# Minibinder design review: an Alkalimarinus nucleotidyltransferase family protein

The target was a nucleotidyltransferase family protein from Alkalimarinus.

Target sequence: MNNLSGLYILLAAGFSRRFGSPKQLHTLPSGSSIINTAIDALTKSGCDFVVAIREDDTALLAHLHHLNISIIKVKNAEQGLSSVIAEATEALHTRATDWIGICLADMPYIQSKTLTDLTSYVTPNTIIRPSYQGKPGHPVLFGRDYFDELTQLAGDDGAKSIIKRFPDALQAIDVEDSMVLYDIDKPESVR

Starting binder: QSEIEYIADAVYILVVERGELEFAVDFLIENGMTEEDVRKYLPKYLSEEDIENIVKELREKLSR

Folding the sequences together gives this model.
């Protein structure tokens, strides 16, 4: 029944720093990095994914070199989050046939089950967004009818502008995972 | 990474780095962590003061 083909794009192309070092490589008490935590969640979900990084991020590329994952190197990250999404989506147009999900590396604690469950709702003509206690969260999944919109994104608002333009396509999914709201650097605003 | 390590790292960020105790406790409940689990497993990663603050908030939420 649900034979749709798609993948997540894990956006790790930011310039954010934490305690004087790149945020994605920040080491937690267990010894894991933030980026590895996000990758582990996607891996455990069983969903296909690629990681989008800046092509000039030699430290992150070196860190990820030993992992068996697909990486997309993006050139236009200085132009904003929307430009990263647009560039990554363009690179993936032959691999993602039915949907693309946008994951943020800054939100590494979204549960693997949440990532899996959201894919069961997406169709070619829908946009899927989780909701926790009435608050909209991440990731956002776009059916293929919206791939052209994703490739045309510009500015700093990311995929939010598409949701505003196509409100009738949006299906909010109630989840029991509070971490769909939690960006490790921006707790006061949910995107 | 074990499930406990995953939970502990998330709680560490929420409590120690961000000061978001209520959100951390919501996360613990969502992952099935009881007060007993918090006291047994999290001292390896969190201070005694943080553990007591977590337990206090956990009790508050569960008594509701």
């Amino acid at each position: 029944m649900n034979n749709l083909s798609g993948l997540y794009i894990l956006l790790a192309a930011g310039f954010s720093r934490r305690f004087g070092s790149p945020k994605q490589l920040h080491t937690l008490p267990s010894g894991s990095s933030i980026i590895n935590t996000a990758i582990d969640a996607l891996t455990k979900s069983g969903c296909d994914f690629v990681v989008a990084i800046r092509e000039d991020d030699t430290a992150l590329l070196a860190h990820l070199h030993h992992l068996n994952i697909s990486i997309i190197k993006v050139k236009n990250a200085e132009q904003g989050l929307s430009s990263v999404i647009a560039e990554a989506t363009e690179a993936l147009h032959t691999r993602a046939t039915d949907w693309i999900g946008i994951c943020l590396a800054d939100m590494p604690y979204i549960q693997s089950k949440t990532l899996t469950d959201l894919t069961s709702y997406v169709t070619p003509n829908t946009i899927i967004r989780p909701s926790y206690q009435g608050k909209p969260g991440h990731p956002v999944l776009f059916g293929r009818d919206y791939f052209d919109e994703l490739t045309q994104l510009a500015g700093d608002d990311g995929a939010k502008s598409i949701i505003k333009r196509f409100p009738d396509a949006l299906q909010a999914i109630d989840v029991e995972d509070s971490m769909v709201l939690y960006d490790i650097d921006k707790p006061e605003s949910v995107r | 990474q074990s499930e406990i390590e995953y939970i502990a790292d998330a709680v560490y960020i929420l409590v120690v780095e961000r000061g978001e105790l209520e959100f951390a406790v919501d996360f613990l409940i969502e992952n099935g962590m009881t007060e007993e689990d918090v006291r047994k497993y999290l001292p390896k990663y969190l201070s005694e003061e943080d553990i007591e603050n977590i337990v206090k908030e956990l009790r508050e939420k569960l008594s509701r």

All structures and binding effects described here, however plausible, were computed rather than measured.

## Helix 1 and the target's hydrophobic surface

Trial 1 changed the binder's Ala10 to Phe and Arg18 to Phe. Ala10 had rested on the target's Tyr109, while Arg18 lay against its Tyr182, Asp185 and Pro187 and hydrogen-bonded to its Ile184 backbone. The result was a poorer predicted binder. It could not be placed reliably, perhaps through crowding, the lost hydrogen bond, or both.

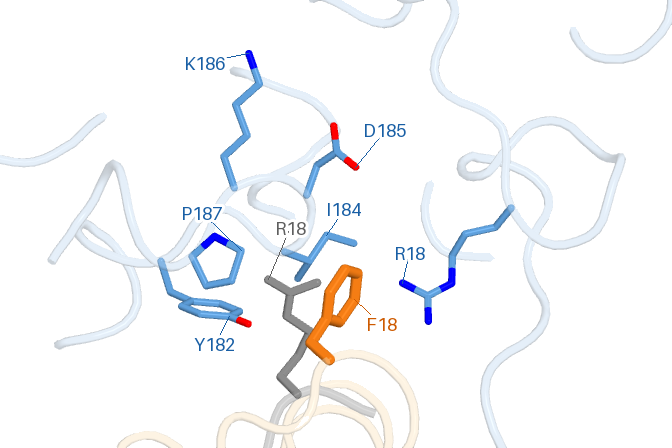
Binder Arg18 to Phe near the target's Tyr182, Ile184 and Pro187, with the old side chain gray, the new one orange and target residues blue. Only one of the repeated predictions is pictured each time, with dashes for its possible hydrogen bonds; a bond that most other predictions lack is treated as absent in the text.

Trial 2 changed only Ala10, beside the target's Tyr109, to Val. This was about as good a predicted binder as the starting design, which remained the current lead. Valine also reached the target's Met179, but packing lost elsewhere may have offset that gain.

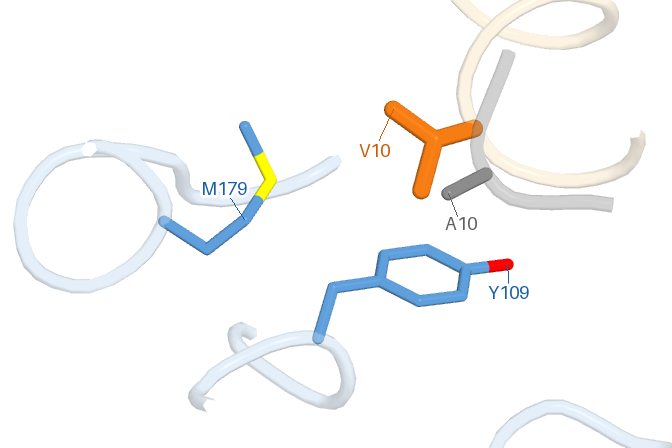
Binder Ala10 to Val, with the target's Tyr109 and Met179.

Trial 3 took the same Ala10 to Met, giving a poorer predicted binder. No dependable pose emerged, suggesting that the space beside the target's Tyr109 could accept valine but not a long side chain.

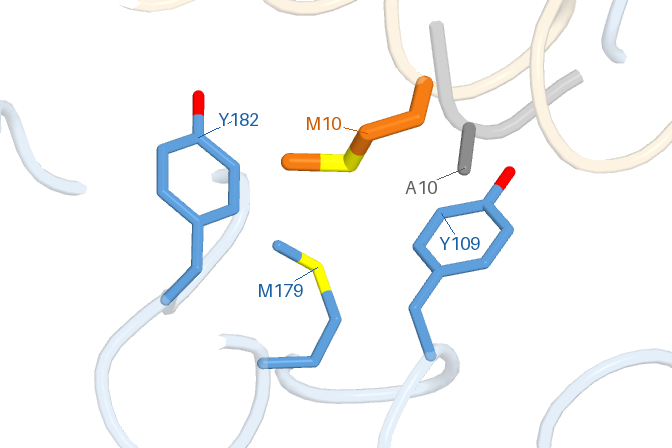
Binder Ala10 to Met, with the target's Tyr109, Met179 and Tyr182.

Trial 4 combined Glu17 to Lys with Phe23 to Glu. Glu17 had formed a salt bridge with the target's Arg18 and a hydrogen bond with its His26; Phe23, on helix 2, had covered its Ser178, Met179 and Tyr182. Together they made a poorer predicted binder. The pose was uncertain, and either the charge reversal or the loss of aromatic packing could have been responsible.

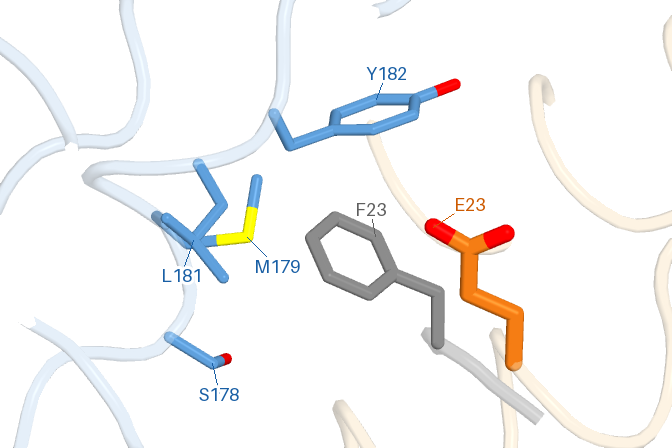
Binder Phe23 to Glu, with the target's Ser178, Met179 and Tyr182.

Trial 5 changed Ile13, which sat against the target's Leu28, Tyr109 and Ile184, to Tyr. A better predicted binder resulted and became the current lead. The ring kept the target's Leu28 and Ile184 and traded Tyr109 for Arg18 and His26, probably filling this hydrophobic patch more fully.

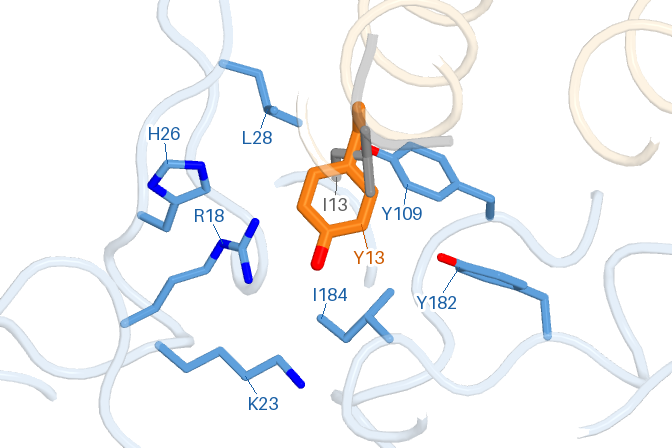
Binder Ile13 to Tyr, with the target's Arg18, His26, Leu28 and Ile184.

## The polar rim and neighboring aromatics

Trial 6 paired Glu17 to Gln with Glu30 to Lys. Glu17 had engaged the target's Arg18 and His26, and Glu30 on helix 2 had hydrogen-bonded to its Tyr132 and Ser178, close to Asp177. The variant was a far poorer predicted binder. It had no reliable placement; the hydrogen bonds of these glutamates may have mattered more than any repulsion from the target's Asp177.

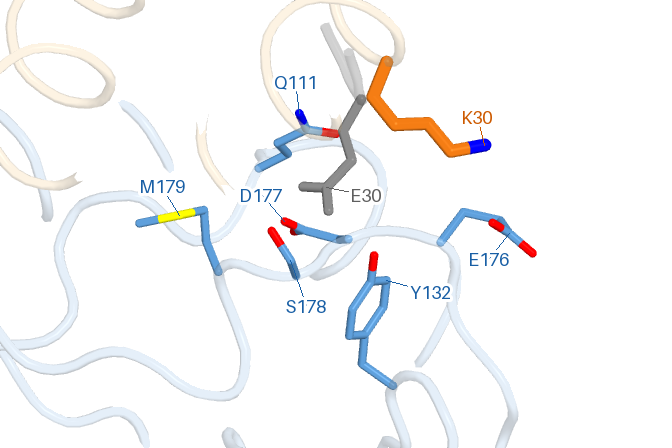
Binder Glu30 to Lys, with the target's Tyr132, Asp177 and Ser178.

In trial 7 the substitutions were Tyr6 to Glu and Leu14 to Phe, both on helix 1. Tyr6 had touched the target's Thr37 and Tyr109, hydrogen-bonding to the latter's backbone, and Leu14 had contacted its Met179 and Tyr182. This pair gave a much poorer predicted binder. The binding mode was unresolved, with lost ring packing at position 6 and added bulk at 14 both plausible causes.

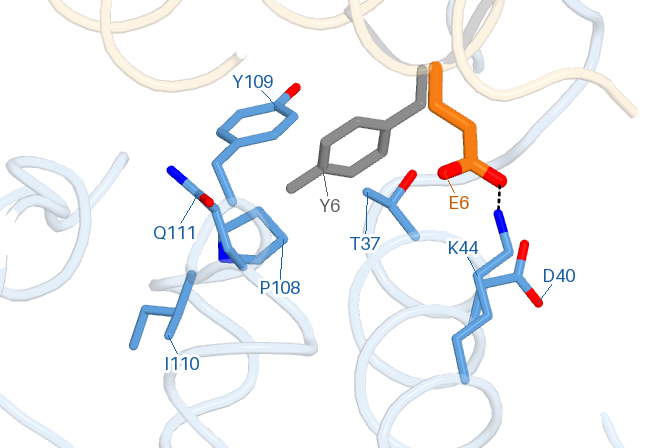
Binder Tyr6 to Glu, with the target's Thr37 and Tyr109.

Trial 8 changed Asp9 to His. The aspartate had lain against the target's Leu28 and hydrogen-bonded to both the backbone and side chain of its Ser30. That substitution alone produced a far poorer predicted binder. No trustworthy pose remained, probably because histidine could not reproduce the compact carboxylate's grip on the loop.

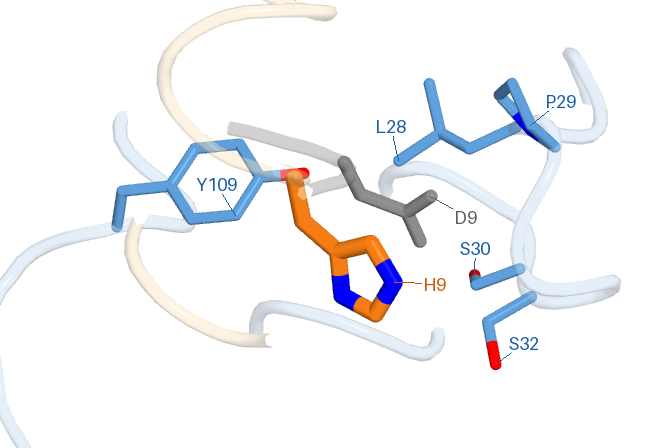
Binder Asp9 to His, with the target's Leu28, Pro29 and Ser30.

Trial 9 made Glu5 to Lys and Glu20 to Pro. Glu5 had leaned on the target's Ser30, and Glu20, in the loop after helix 1, on its Tyr182. The design was a poorer predicted binder. Lys5 only grazed the target, Pro20 made no lasting contact, and the binder shifted, separating Glu17 from the target's His26. Proline may have distorted the loop, though its effect was not isolated.

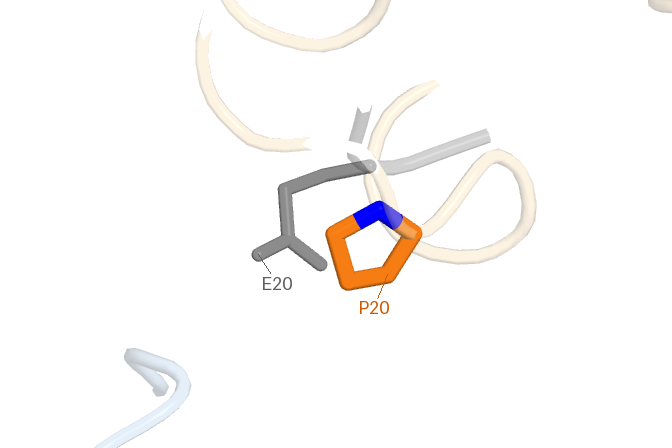
Binder Glu20 to Pro, with the old binder laid onto the new pose and no target residue near enough to draw.

Trial 10 brought Tyr13 to Phe and Asn31 to Gln. Tyr13 had contacted the target's Arg18, His26, Leu28 and Ile184, while Asn31 on helix 2 only brushed its Gln111. This better predicted binder took over as the current lead. Phe13 settled among the target's Leu28, Tyr109, Tyr182 and Ile184, and Gln31 stayed marginal. A ring without a hydroxyl plausibly suited those nonpolar neighbors, but neither substitution was tried alone.

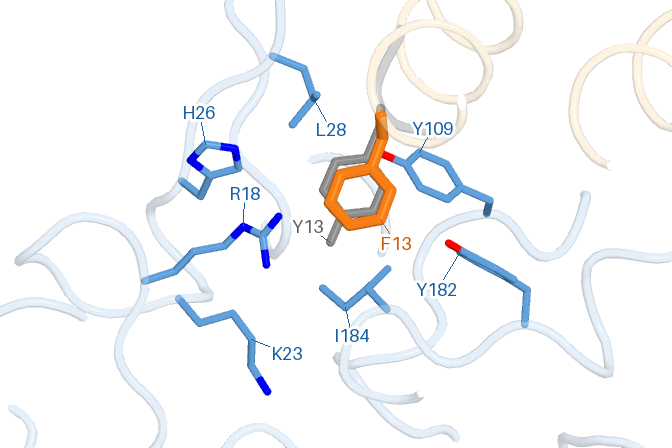
Binder Tyr13 to Phe, with the target's Leu28, Tyr109, Tyr182 and Ile184.

## Around the target's Tyr182 and His26

Trial 11 combined Leu14 to Phe with Phe23 to Glu. Both original residues had touched the target's Tyr182, and Phe23 also its Ser178 and Met179. The outcome was a far poorer predicted binder. Phe14 additionally reached the target's Tyr109 and Met179, while Glu23 formed a salt bridge with its Arg191 but sat near the like-charged Glu188. These new contacts may not have repaid the lost ring at 23, or Phe14 may have been too bulky.

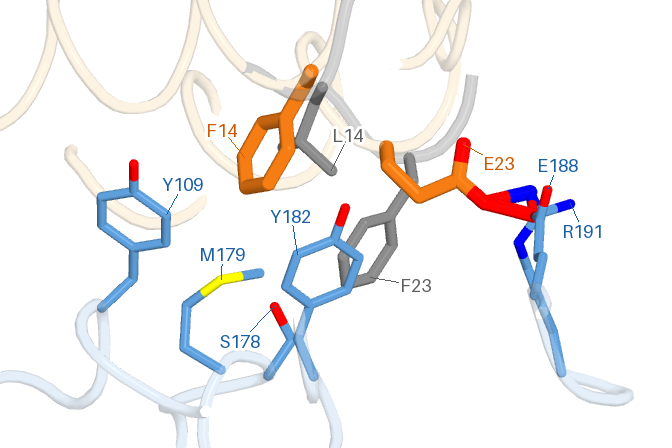
Binder Phe23 to Glu and Leu14 to Phe, with the target's Met179, Tyr182, Glu188 and Arg191.

Trial 12 changed Glu17, hydrogen-bonded to the target's His26, to His. It was a much poorer predicted binder than the current lead. His17 scarcely reached that partner, and the binder's Glu30 lost its bond to the target's Tyr132. A carboxylate probably suited this site, near the target's Arg18, better than an imidazole.

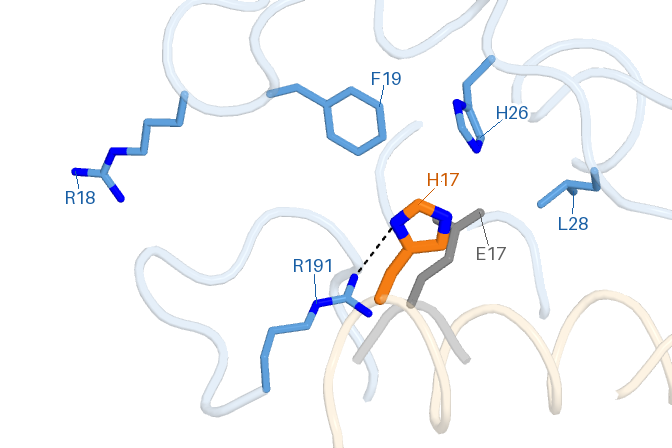
Binder Glu17 to His, with the target's Arg18, Phe19 and His26.

Trial 13 changed Glu20 to Asp. The glutamate had both lain against and hydrogen-bonded to the target's Tyr182, near its Glu188. The shorter acid made a poorer predicted binder. Asp20 kept the hydrogen bond and gained a salt bridge to the target's Arg191 but lost the packing, so the contacts did not clearly explain the result.

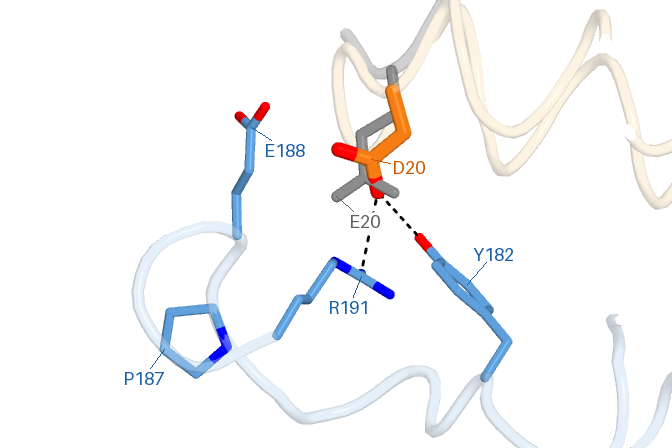
Binder Glu20 to Asp, with the target's Tyr182, Glu188 and Arg191.

## The N-terminus and the contact faces of both helices

Trial 14 changed Gln1, which had only skimmed the target's Ser30, Ser32, Thr37 and Asp40, to Met. The variant was a better predicted binder and was carried forward. Met1 hydrogen-bonded through its backbone to the target's Asp40 and Lys44, so the side chain may have helped indirectly by positioning the terminus.

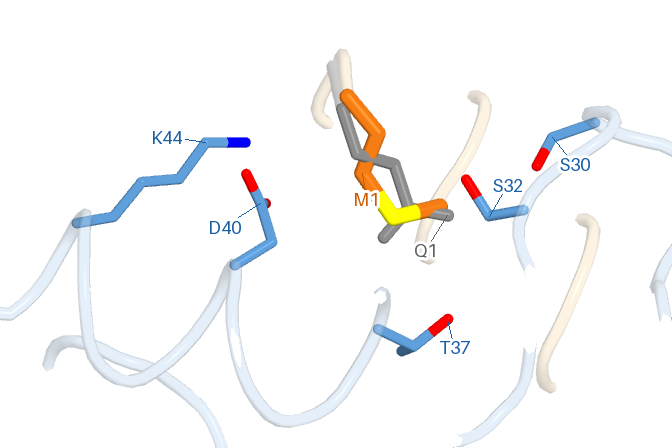
Binder Gln1 to Met, with the target's Thr37, Asp40 and Lys44.

Trial 15 took the binder's Arg18, hydrogen-bonded to the target's Ile184 backbone, to Tyr. A far poorer predicted binder followed. As with Phe here, no pose was dependable, suggesting that a rigid ring could not replace arginine's long, flexible hydrogen-bond donor.

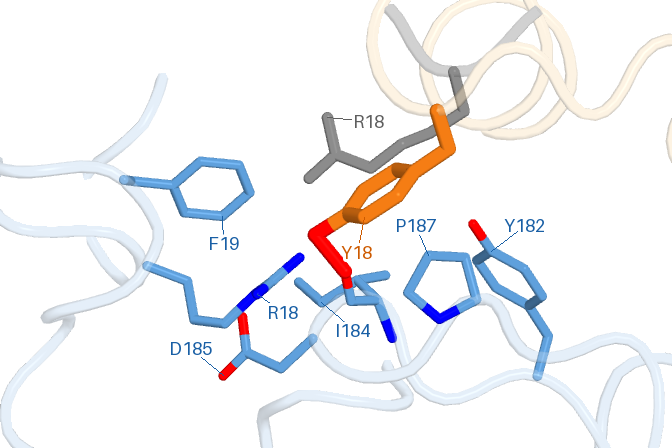
Binder Arg18 to Tyr, with the target's Tyr182, Ile184 and Asp185.

Trial 16 paired Ala10 to Gln with Glu17 to Ala, at residues that had contacted the target's Tyr109 and His26 respectively. This was a much poorer predicted binder. Its placement was unclear; both lengthening position 10 and removing the carboxylate at 17 echoed earlier setbacks.

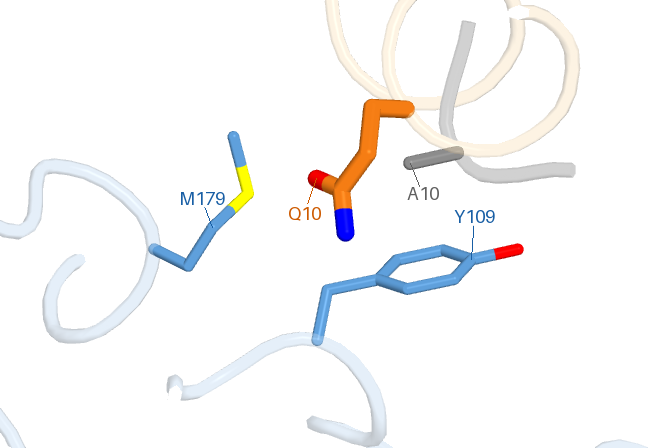
Binder Ala10 to Gln, with the target's Tyr109 and Met179.

Trial 17 made Met1 to Gln and Glu30 to Asp. Met1 had bonded to the target's Asp40 and Lys44, and Glu30 to its Tyr132 and Ser178. The combination was a poorer predicted binder. Gln1 bonded to the target's Ser30 instead, and Asp30 kept Ser178 but lost Tyr132. Undoing trial 14 could by itself have explained the decline.

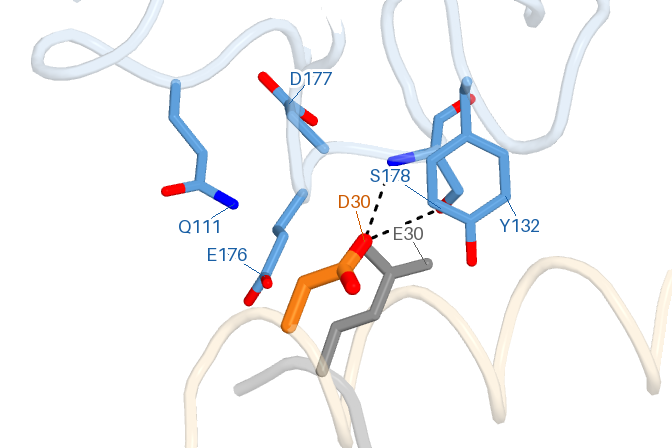
Binder Glu30 to Asp, with the target's Tyr132, Asp177 and Ser178.

Trial 18 combined Tyr6 to Phe with Leu14 to Ile. Tyr6 had packed against the target's Tyr109 and hydrogen-bonded to its backbone, and Leu14 had touched its Tyr182. The pair yielded a better predicted binder, which became the current lead. Phe6 gave up the hydrogen bond but added the target's Thr37, Ile14 added its Met179, and the binder's Arg18 gained a bond to its Lys186 backbone. Closer nonpolar fit was a likely reason, although the credit could not be divided.

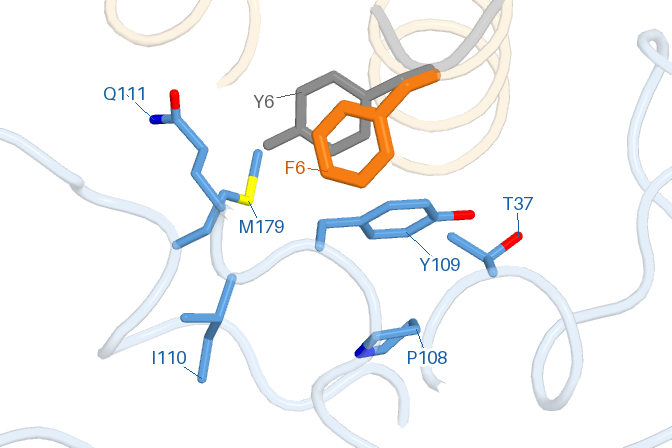
Binder Tyr6 to Phe, with the target's Thr37 and Tyr109.

## The whole interface

The trial 18 design was the best overall, a far better predicted binder than the start, with a confidently modelled interface. It carried Gln1 to Met, Tyr6 to Phe, Ile13 to Phe, Leu14 to Ile and Asn31 to Gln.

Final binder: MSEIEFIADAVYFIVVERGELEFAVDFLIEQGMTEEDVRKYLPKYLSEEDIENIVKELREKLSR

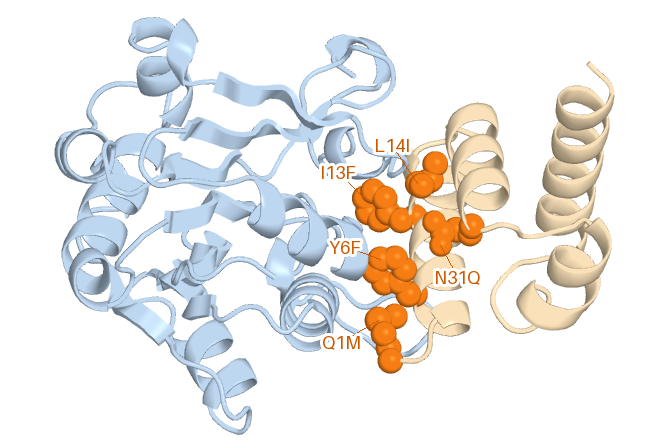
The final complex, with the target pale blue, the binder pale orange and side chains that differ from the start as orange spheres.

## What this target wants

The predictions favored a closely fitted nonpolar face over the target's Leu28, Tyr109, Met179, Tyr182 and Ile184. On the binder, that meant an aromatic ring at 13 and a small residue, Ala or Val, at 10. Phe6, Ile14 and Phe23 completed the face, though each was varied only alongside another substitution. Met was preferred to Gln at the N-terminus.

Around that face, the predictions favored keeping the binder's polar anchors: Asp9 for the target's Ser30, Glu17 for its His26, Arg18 for its Ile184 backbone, Glu20 for its Tyr182 and, less certainly, Glu30 for its Tyr132 and Ser178.

They argued against long side chains at binder position 10, rings at 18, histidine at 9 or 17 and shortening Glu20. Paired substitutions also cautioned against Phe at 14 and acids at 6 or 23. A new salt bridge to the target's Arg191 was not enough to improve predicted binding in either trial where it came at the expense of packing.